Target, an MmcQ/YjbR family DNA-binding protein from an unclassified Salinibacterium: MLAPALETVLDDLPGAQPSYPFGPGTRVYKVGGRIFALCSDRGTSISLKCDPIESEGLRRAFPGITPGYHLNKQHWITVALDGNVPEDLVLELTASSYRLVFNALTRAQRAWVLANPHD

Starting nanobody, numbered sequentially along the chain: QVQLVESGGGSVQAGGSLRLSCAASGNIDSIKYFGWFRQAPGKEREGVAALYKLLDIPYYADSVKGRFTVSLDNAKNTVYLQMNSLKPEDTALYYCAAAKTKRGLFLGPGSGIDYWGQGTQVTVSA

Co-folded model of the target and the binder:
């Protein structure tokens, strides 16, 4: 249900694997045991970690970007995948979310992820 | 086929800087990751830095984080490793690497790397 480019990026990020910890309705991507993306099962939205200041600007610029659904609204956004938010921006925001979560891991966790990129 | 040619190695005093270049040619579109590895005398080869090509996401070994920067010039198909604040323990043969998948590229011995350069020597004197 996700666009091919987005699914490819999510699958290519080191240590990123899909799972369904909340049941089949939400696909969750983690790195080092921490969530960086939540996708609706229909591929209609993706929730991503985002810097609060950057989030505010994005939400003002794009009606399709809203505060994170059922998440810390200061640090998470939900991006509608209906084509109104440009695909390049969706990919950039996905990479940015991964980066924020990966960089917050401990030194040992980062080393393990990079040694085991397909896990 | 992808060919990787490193340059920019040499000798420098501790605290100095060097920039390594890796010119990539051939079927570049098949490459998802570039990496830099190094091997010091008597030691195993280790990953130093890696770059996810599509989104320009860099990764670093802790020993070089804050001192080294990996980057890509897409127009020239050239990967750089800017090495600042060099230390004698950075002395090694440095290899450019490229991988079609995420497996084995990162901060281990490079078992999943698809293409290797021939290496360029970096020597840092006290």
């Amino acid at each position: 249900m996700l666009a091919p480019a987005l699914e490819t990026v999510l699958d290519d990020l080191p240590g990123a694997q899909p799972s369904y910890p909340f049941g089949p309705g939400t696909r969750v991507y983690k790195v080092g045991g921490r969530i960086f993306a939540l996708c609706s099962d229909r591929g209609t939205s993706i929730s991503l970690k985002c810097d609060p200041i950057e989030s505010e600007g994005l939400r003002r610029a794009f009606p399709g970007i809203t505060p994170g659904y059922h998440l810390n609204k200061q640090h998470w956004i939900t991006v509608a995948l209906d084509g109104n938010v440009p695909e390049d921006l969706v990919l950039e925001l996905t990479a940015s979310s991964y980066r924020l979560v990966f960089n917050a891991l401990t030194r040992a966790q980062r080393a393990w992820v990079l040694a085991n990129p397909h896990d | 086929q992808v060919q990787l040619v490193e340059s920019g190695g040499g000798s420098v005093q501790a605290g100095g800087s060097l920039r390594l270049s890796c010119a990539a040619s051939g079927n570049i579109d098949s490459i998802k990751y570039f990496g830099w590895f190094r091997q010091a005398p008597g030691k195993e080869r280790e990953g130093v830095a890696a770059l996810y090509k599509l989104l320009d996401i860099p990764y670093y070994a802790d020993s070089v984080k804050g001192r080294f920067t990996v980057s890509l010039d897409n127009a020239k198909n050239t990967v750089y490793l800017q090495m600042n604040s060099l230390k004698p323990e950075d002395t090694a043969l440095y290899y450019c690497a490229a991988a079609k998948t995420k497996r084995g590229l990162f901060l281990g011995p490079g078992s999943g790397i698809d293409y290797w350069g021939q290496g360029t020597q970096v020597t840092v004197s006290a």

All structures and binding changes here are computed rather than measured in the lab.

## Variant 1: D56G, I113S

With D56G in CDR2 and I113S in CDR3, the predicted association with the target deteriorates. Neither original residue has a steady target contact, yet the variant cannot be placed reliably, so the contacts offer no explanation. The starting design remains the parent sequence.

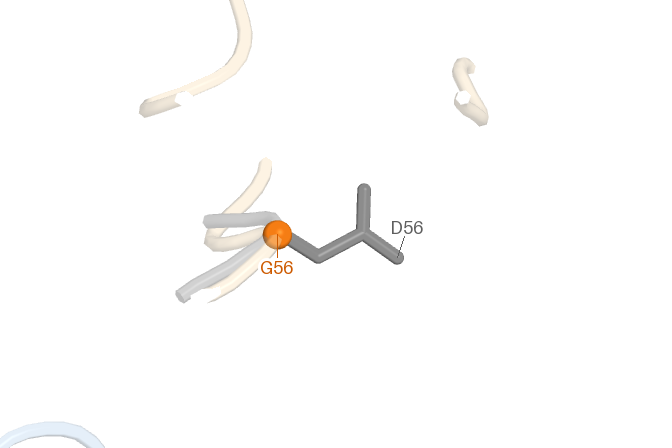
D56G, with the old side chain gray and the new orange; target residues, blue in these close-ups, are too distant to appear. Dashes in these pictures mark polar contacts in a single prediction; a bond that most other predictions lack is treated as absent in the text.

## Variant 2: Y33T, I57V

Y33T in CDR1 and I57V in CDR2 together lower the predicted affinity. In the parent sequence, Y33 hydrogen-bonds to the backbone of target D12 and rests on target P14, while I57 meets target A95. The variant has no dependable pose, perhaps because the shorter side chains cannot reach those partners.

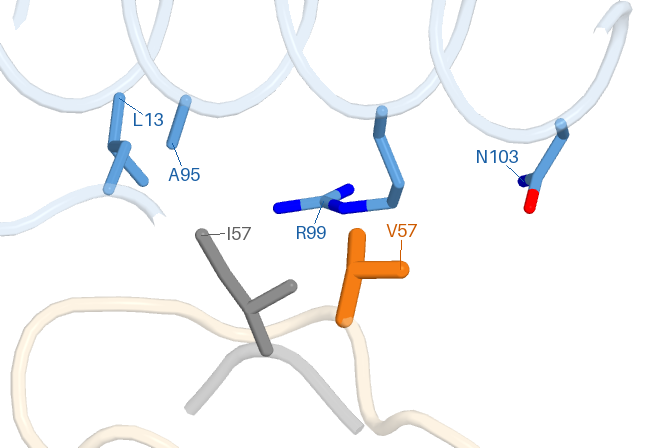
I57V, overlaid on the earlier pose, with target L13, A95, R99 and N103.

## Variant 3: Y33V, Y59W

With Y33V and Y59W introduced, the modelled affinity falls. Valine has neither the ring nor the hydroxyl of Y33. In CDR2, Y59 lies against target P14, Y98, F102 and L114, a hydrophobic patch where tryptophan may be too bulky. The variant's placement is uncertain, and either replacement could be responsible.

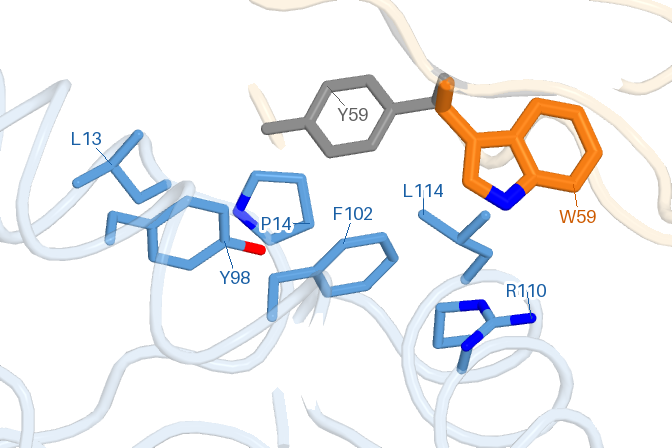
Y59W, overlaid on the earlier pose, with target P14, Y98, F102 and L114.

## Variant 4: K32N, R103T

The K32N/R103T variant is expected to bind less avidly than the parent sequence. K32 in CDR1 forms a salt bridge with target D12, whereas R103 in CDR3 only grazes target P117 and H118. No reliable complex emerges. Losing the charge pair is a plausible cause, though it is not tested alone.

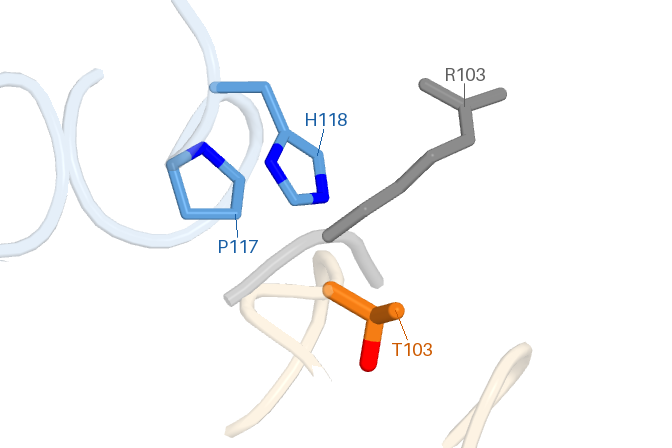
R103T with target P117 and H118.

## Variant 5: Y52I, K102Y

Set against the parent sequence, the Y52I/K102Y variant is predicted to bind less well. Y52 in CDR2 hydrogen-bonds to target D12 and touches target L13, and K102 in CDR3 donates hydrogen bonds to the backbone of target D11 and L13. Isoleucine has no side-chain donor, and tyrosine lacks lysine's flexible, charged tip, which may be why the variant finds no convincing pose.

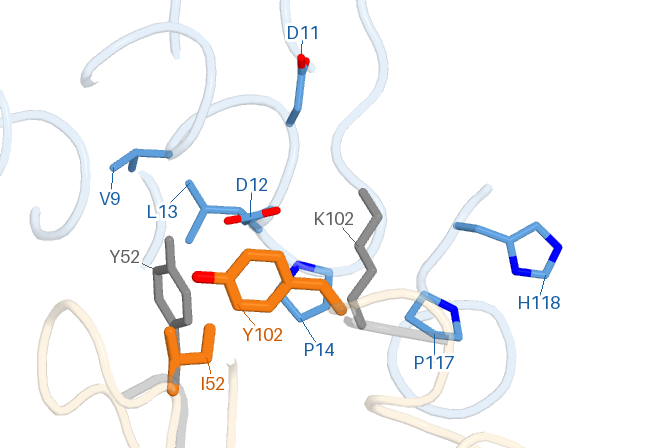
K102Y and Y52I, overlaid on the earlier pose, with target D11, D12, L13 and P14.

## Variant 6: Y59F, K102R

Y59F and K102R make predicted binding stronger. R102 keeps the hydrogen bonds to the backbone of target D11 and L13 and adds one to that of target H118, as suits a guanidinium group with several donors. F59 still covers target P14, Y98 and L114, so the hydroxyl appears dispensable.

Elsewhere, binder L107 gains a backbone-to-backbone hydrogen bond with target L114, and Y52 loses touch with target L13. Both replacements enter the parent sequence and share the credit.

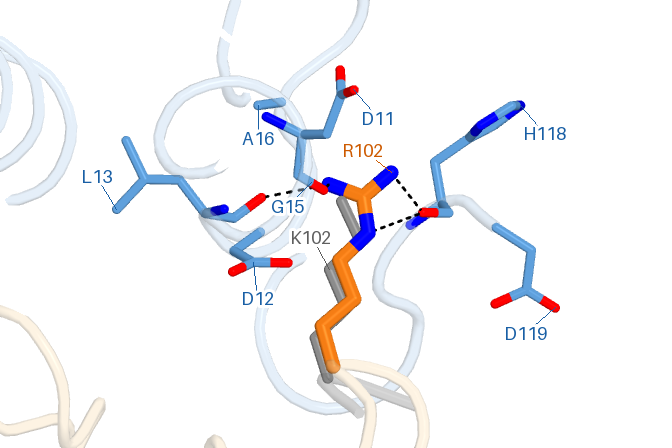
K102R with target D11, D12, L13 and H118.

## Variant 7: F59V, L107Y

With F59V and L107Y, the computed association deteriorates sharply. Valine probably covers too little of the hydrophobic patch under F59, and tyrosine may disturb the close approach of CDR3 residue 107 to target L114. Without a trustworthy pose, both ideas remain conjecture.

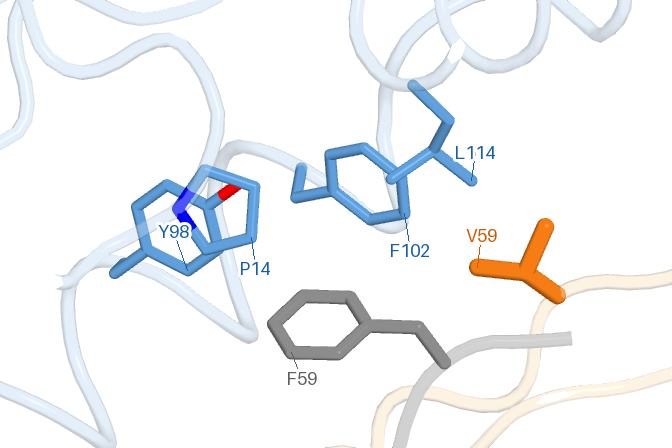
F59V with target P14, Y98, F102 and L114.

## Variant 8: L55F, P58T

L55F and P58T, both in CDR2, raise the predicted affinity. L55 touches target V9 and L91. F55 keeps those contacts, extends to target E92 and A95, and hydrogen-bonds through its backbone to target R99. The broader ring plausibly covers this helical surface better.

Residue 58 has no steady contact before or after, although removing proline could let the loop adjust. Binder I57 gains target Y98, and Y52 regains target L13 but loses its hydrogen bond to target D12. Both replacements are carried forward.

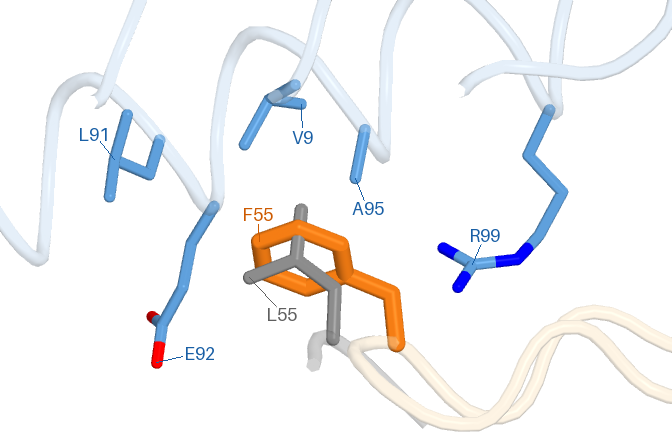
L55F with target V9, L91, E92, A95 and R99.

## Variant 9: F59Y, L105E

The F59Y/L105E variant should bind far less avidly than the parent sequence, and its predicted position is unreliable. L105 in CDR3 lies against target A115, N116 and P117, where a carboxylate may be poorly accommodated. Tyrosine at 59 fits the starting complex, which makes L105E the likelier culprit without proving it.

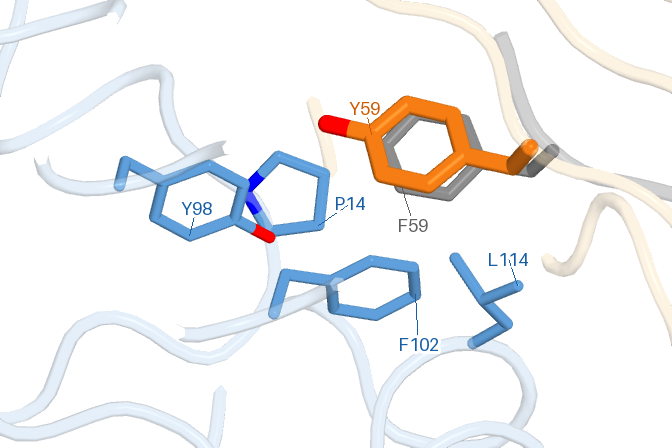
F59Y with target P14, Y98, F102 and L114.

## Variant 10: F55Y, L105W

Compared with the parent sequence, the F55Y/L105W variant has markedly inferior predicted binding. Y55 retains all the contacts of F55. W105, however, gives up target A115, N116 and P117 and merely brushes target L114. This suggests a poor fit for tryptophan, though the added hydroxyl at 55 could also carry a cost.

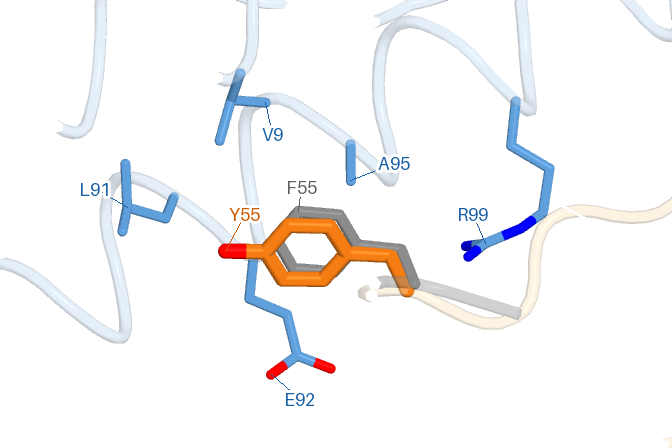
F55Y with target V9, L91, E92, A95 and R99.

## Variant 11: R102Y, L105F

R102Y and L105F make modelled binding much weaker. In the current parent sequence, R102 hydrogen-bonds to the backbone of target D11, L13 and A16. Y102 loses these, settling against target P14 and L114 and bonding to the latter's backbone. F105 keeps target N116 and P117 but loses A115. A hydroxyl seems a poor substitute for arginine's network, although both replacements may contribute.

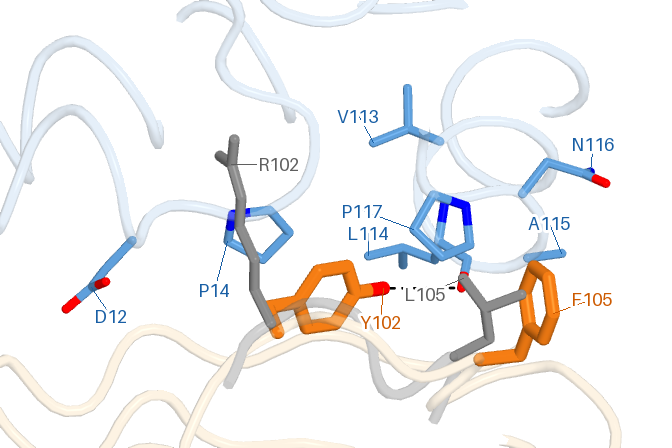
R102Y and L105F with target D12, P14, L114, A115, N116 and P117.

## Variant 12: Y52Q, F55N

With Y52Q and F55N, the predicted association worsens greatly, and no credible pose remains. Y52 lies on target D12 and L13, and F55 on the surface around target V9 and A95. Exchanging both rings for polar amides probably removes much of the nonpolar packing of CDR2.

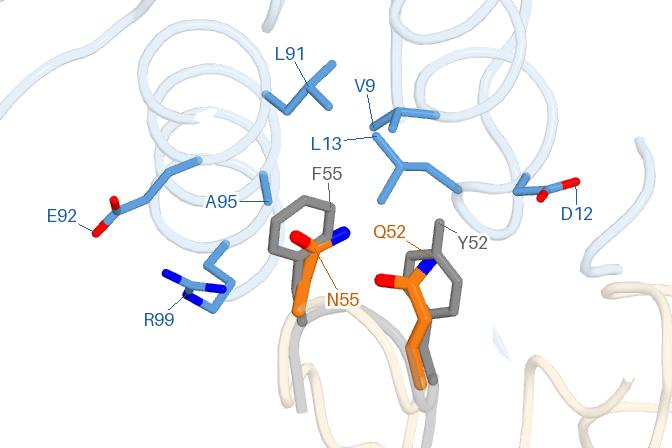
F55N and Y52Q with target V9, D12, L13, L91 and A95.

## Variant 13: F55W, R102H

F55W and R102H bring a steep drop in predicted affinity and leave the binder's placement unresolved. Histidine is shorter than arginine and mostly neutral, so it is unlikely to bridge the backbone of target D11, L13 and A16. Tryptophan may also be too large for the site F55 occupies.

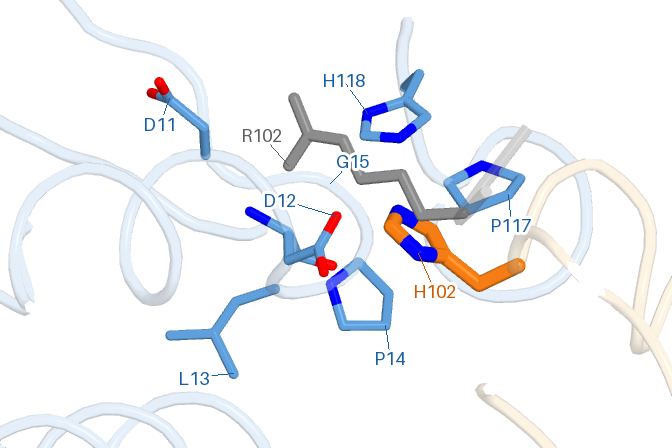
R102H with target D11, D12, L13 and P14.

## Variant 14: L54R, L107N

With L54R in CDR2 and L107N in CDR3 introduced, the computed affinity rises substantially. L54 only skims target V9, and R54 only skims target V9 and L91. N107 trades leucine's packing on target L114 for light contact with target L114 and A115, while neighboring binder F106 now rests on target L114.

These small shifts do not account for so large a gain, though polar residues may suit the rim of the interface better than leucines. Both replacements join the parent sequence.

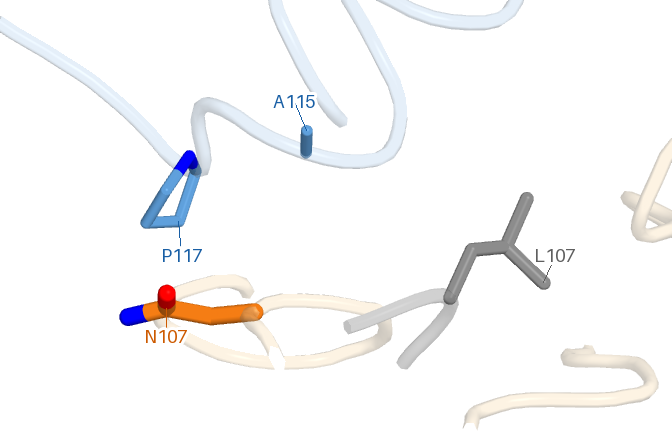
L107N, with the old binder overlaid on the new pose, beside target A115 and P117.

## Variant 15: I57Y, F106Y

The I57Y/F106Y variant is expected to bind much less avidly than the parent sequence. I57 sits against target Y98 and R99, where a tyrosine ring may not fit, and F106Y adds a polar hydroxyl near the hydrophobic target L114. The model yields no reliable pose to distinguish these possibilities.

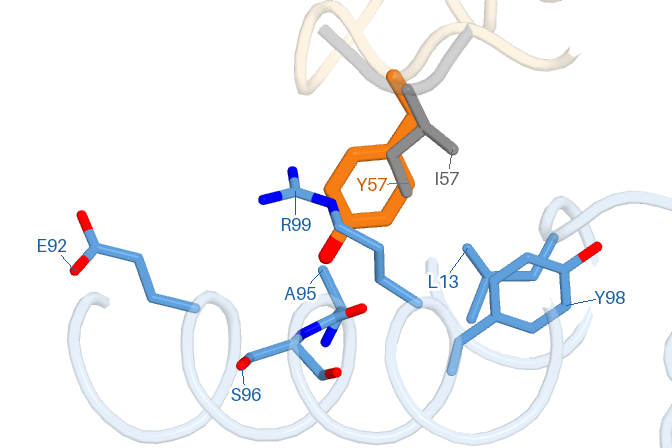
I57Y with target A95, Y98 and R99.

## Variant 16: K32H, F55A

Beside the parent sequence, the K32H/F55A variant is predicted to be a far poorer binder. Histidine is unlikely to sustain the salt bridge from K32 to target D12, and alanine removes the ring spanning target V9, L91, E92 and A95. Either loss might explain why the variant has no well-defined pose.

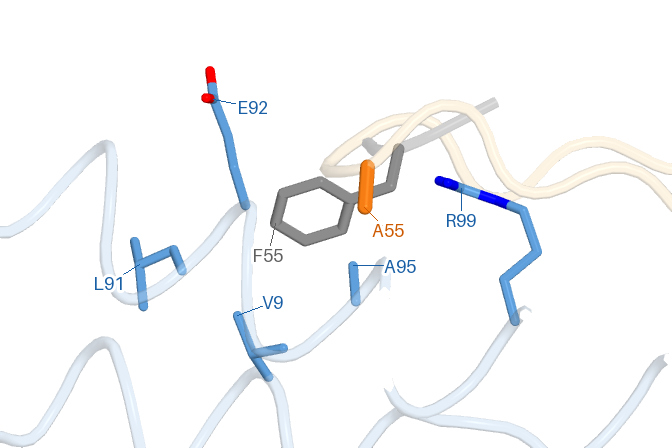
F55A with target V9, L91, E92, A95 and R99.

## Variant 17: F55T, R103S

F55T and R103S make predicted binding much weaker. T55 keeps only target A95, losing the other packing and the backbone hydrogen bond to target R99. R103 has no steady contact, and S103 just grazes target P117.

Binder Y52 recovers its hydrogen bond to target D12, and R102 leaves target P14 while gaining packing and a hydrogen bond at target P117. These gains apparently do not offset the missing ring. The parent sequence is unchanged.

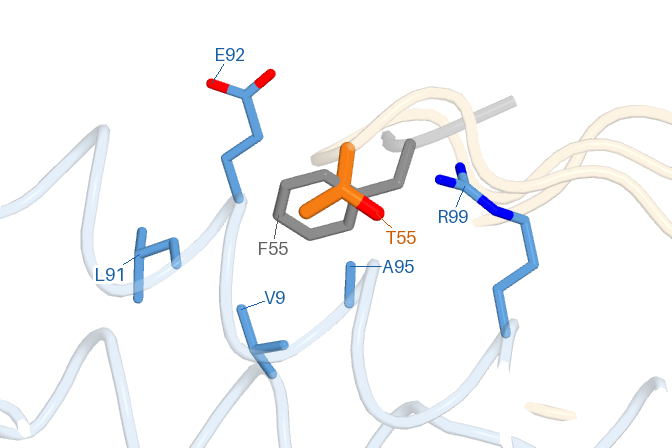
F55T with target V9, L91, E92, A95 and R99.

## The resulting design

Variant 14 is the best overall, carrying L54R, L55F, P58T, Y59F, K102R and L107N. It is predicted to bind far better than the starting design, with a confidently modelled interface.

Final sequence: QVQLVESGGGSVQAGGSLRLSCAASGNIDSIKYFGWFRQAPGKEREGVAALYKRFDITFYADSVKGRFTVSLDNAKNTVYLQMNSLKPEDTALYYCAAAKTRRGLFNGPGSGIDYWGQGTQVTVSA

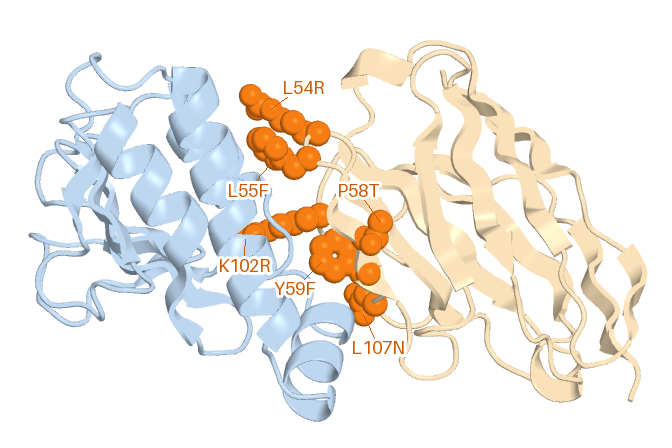
The final complex, with the target pale blue, the binder pale orange and side chains that differ from the start as orange spheres.

## What the target favors

Around target D11 to A16, the predictions favor positive charge, hydrogen-bond donors and aromatic packing. Binder K32 pairs with target D12, R102 bonds to the backbone of target D11, L13 and A16, and Y33, Y52 and L105 gather on target P14.

The target's helical surfaces favor moderately sized hydrophobic side chains: F55 over target V9, L91, E92 and A95, I57 against target Y98 and R99, F59 on target P14, Y98, F102 and L114, and F106 on target L114. At the edge, the polar pair R54 and N107 is preferred to leucines. Framework D62 forms a salt bridge with target R107, while binder K65 lies near the like-charged target R110; neither binder position is varied.

The predictions disfavor variants that remove the charge at binder position 32 or 102, lose the rings at 33, 52, 55 or 59, put tryptophan at 55 or 59, add tyrosine at 57 or 106, or place an acidic or aromatic residue at 105. Because every variant changes two residues, these preferences for individual positions remain inferences.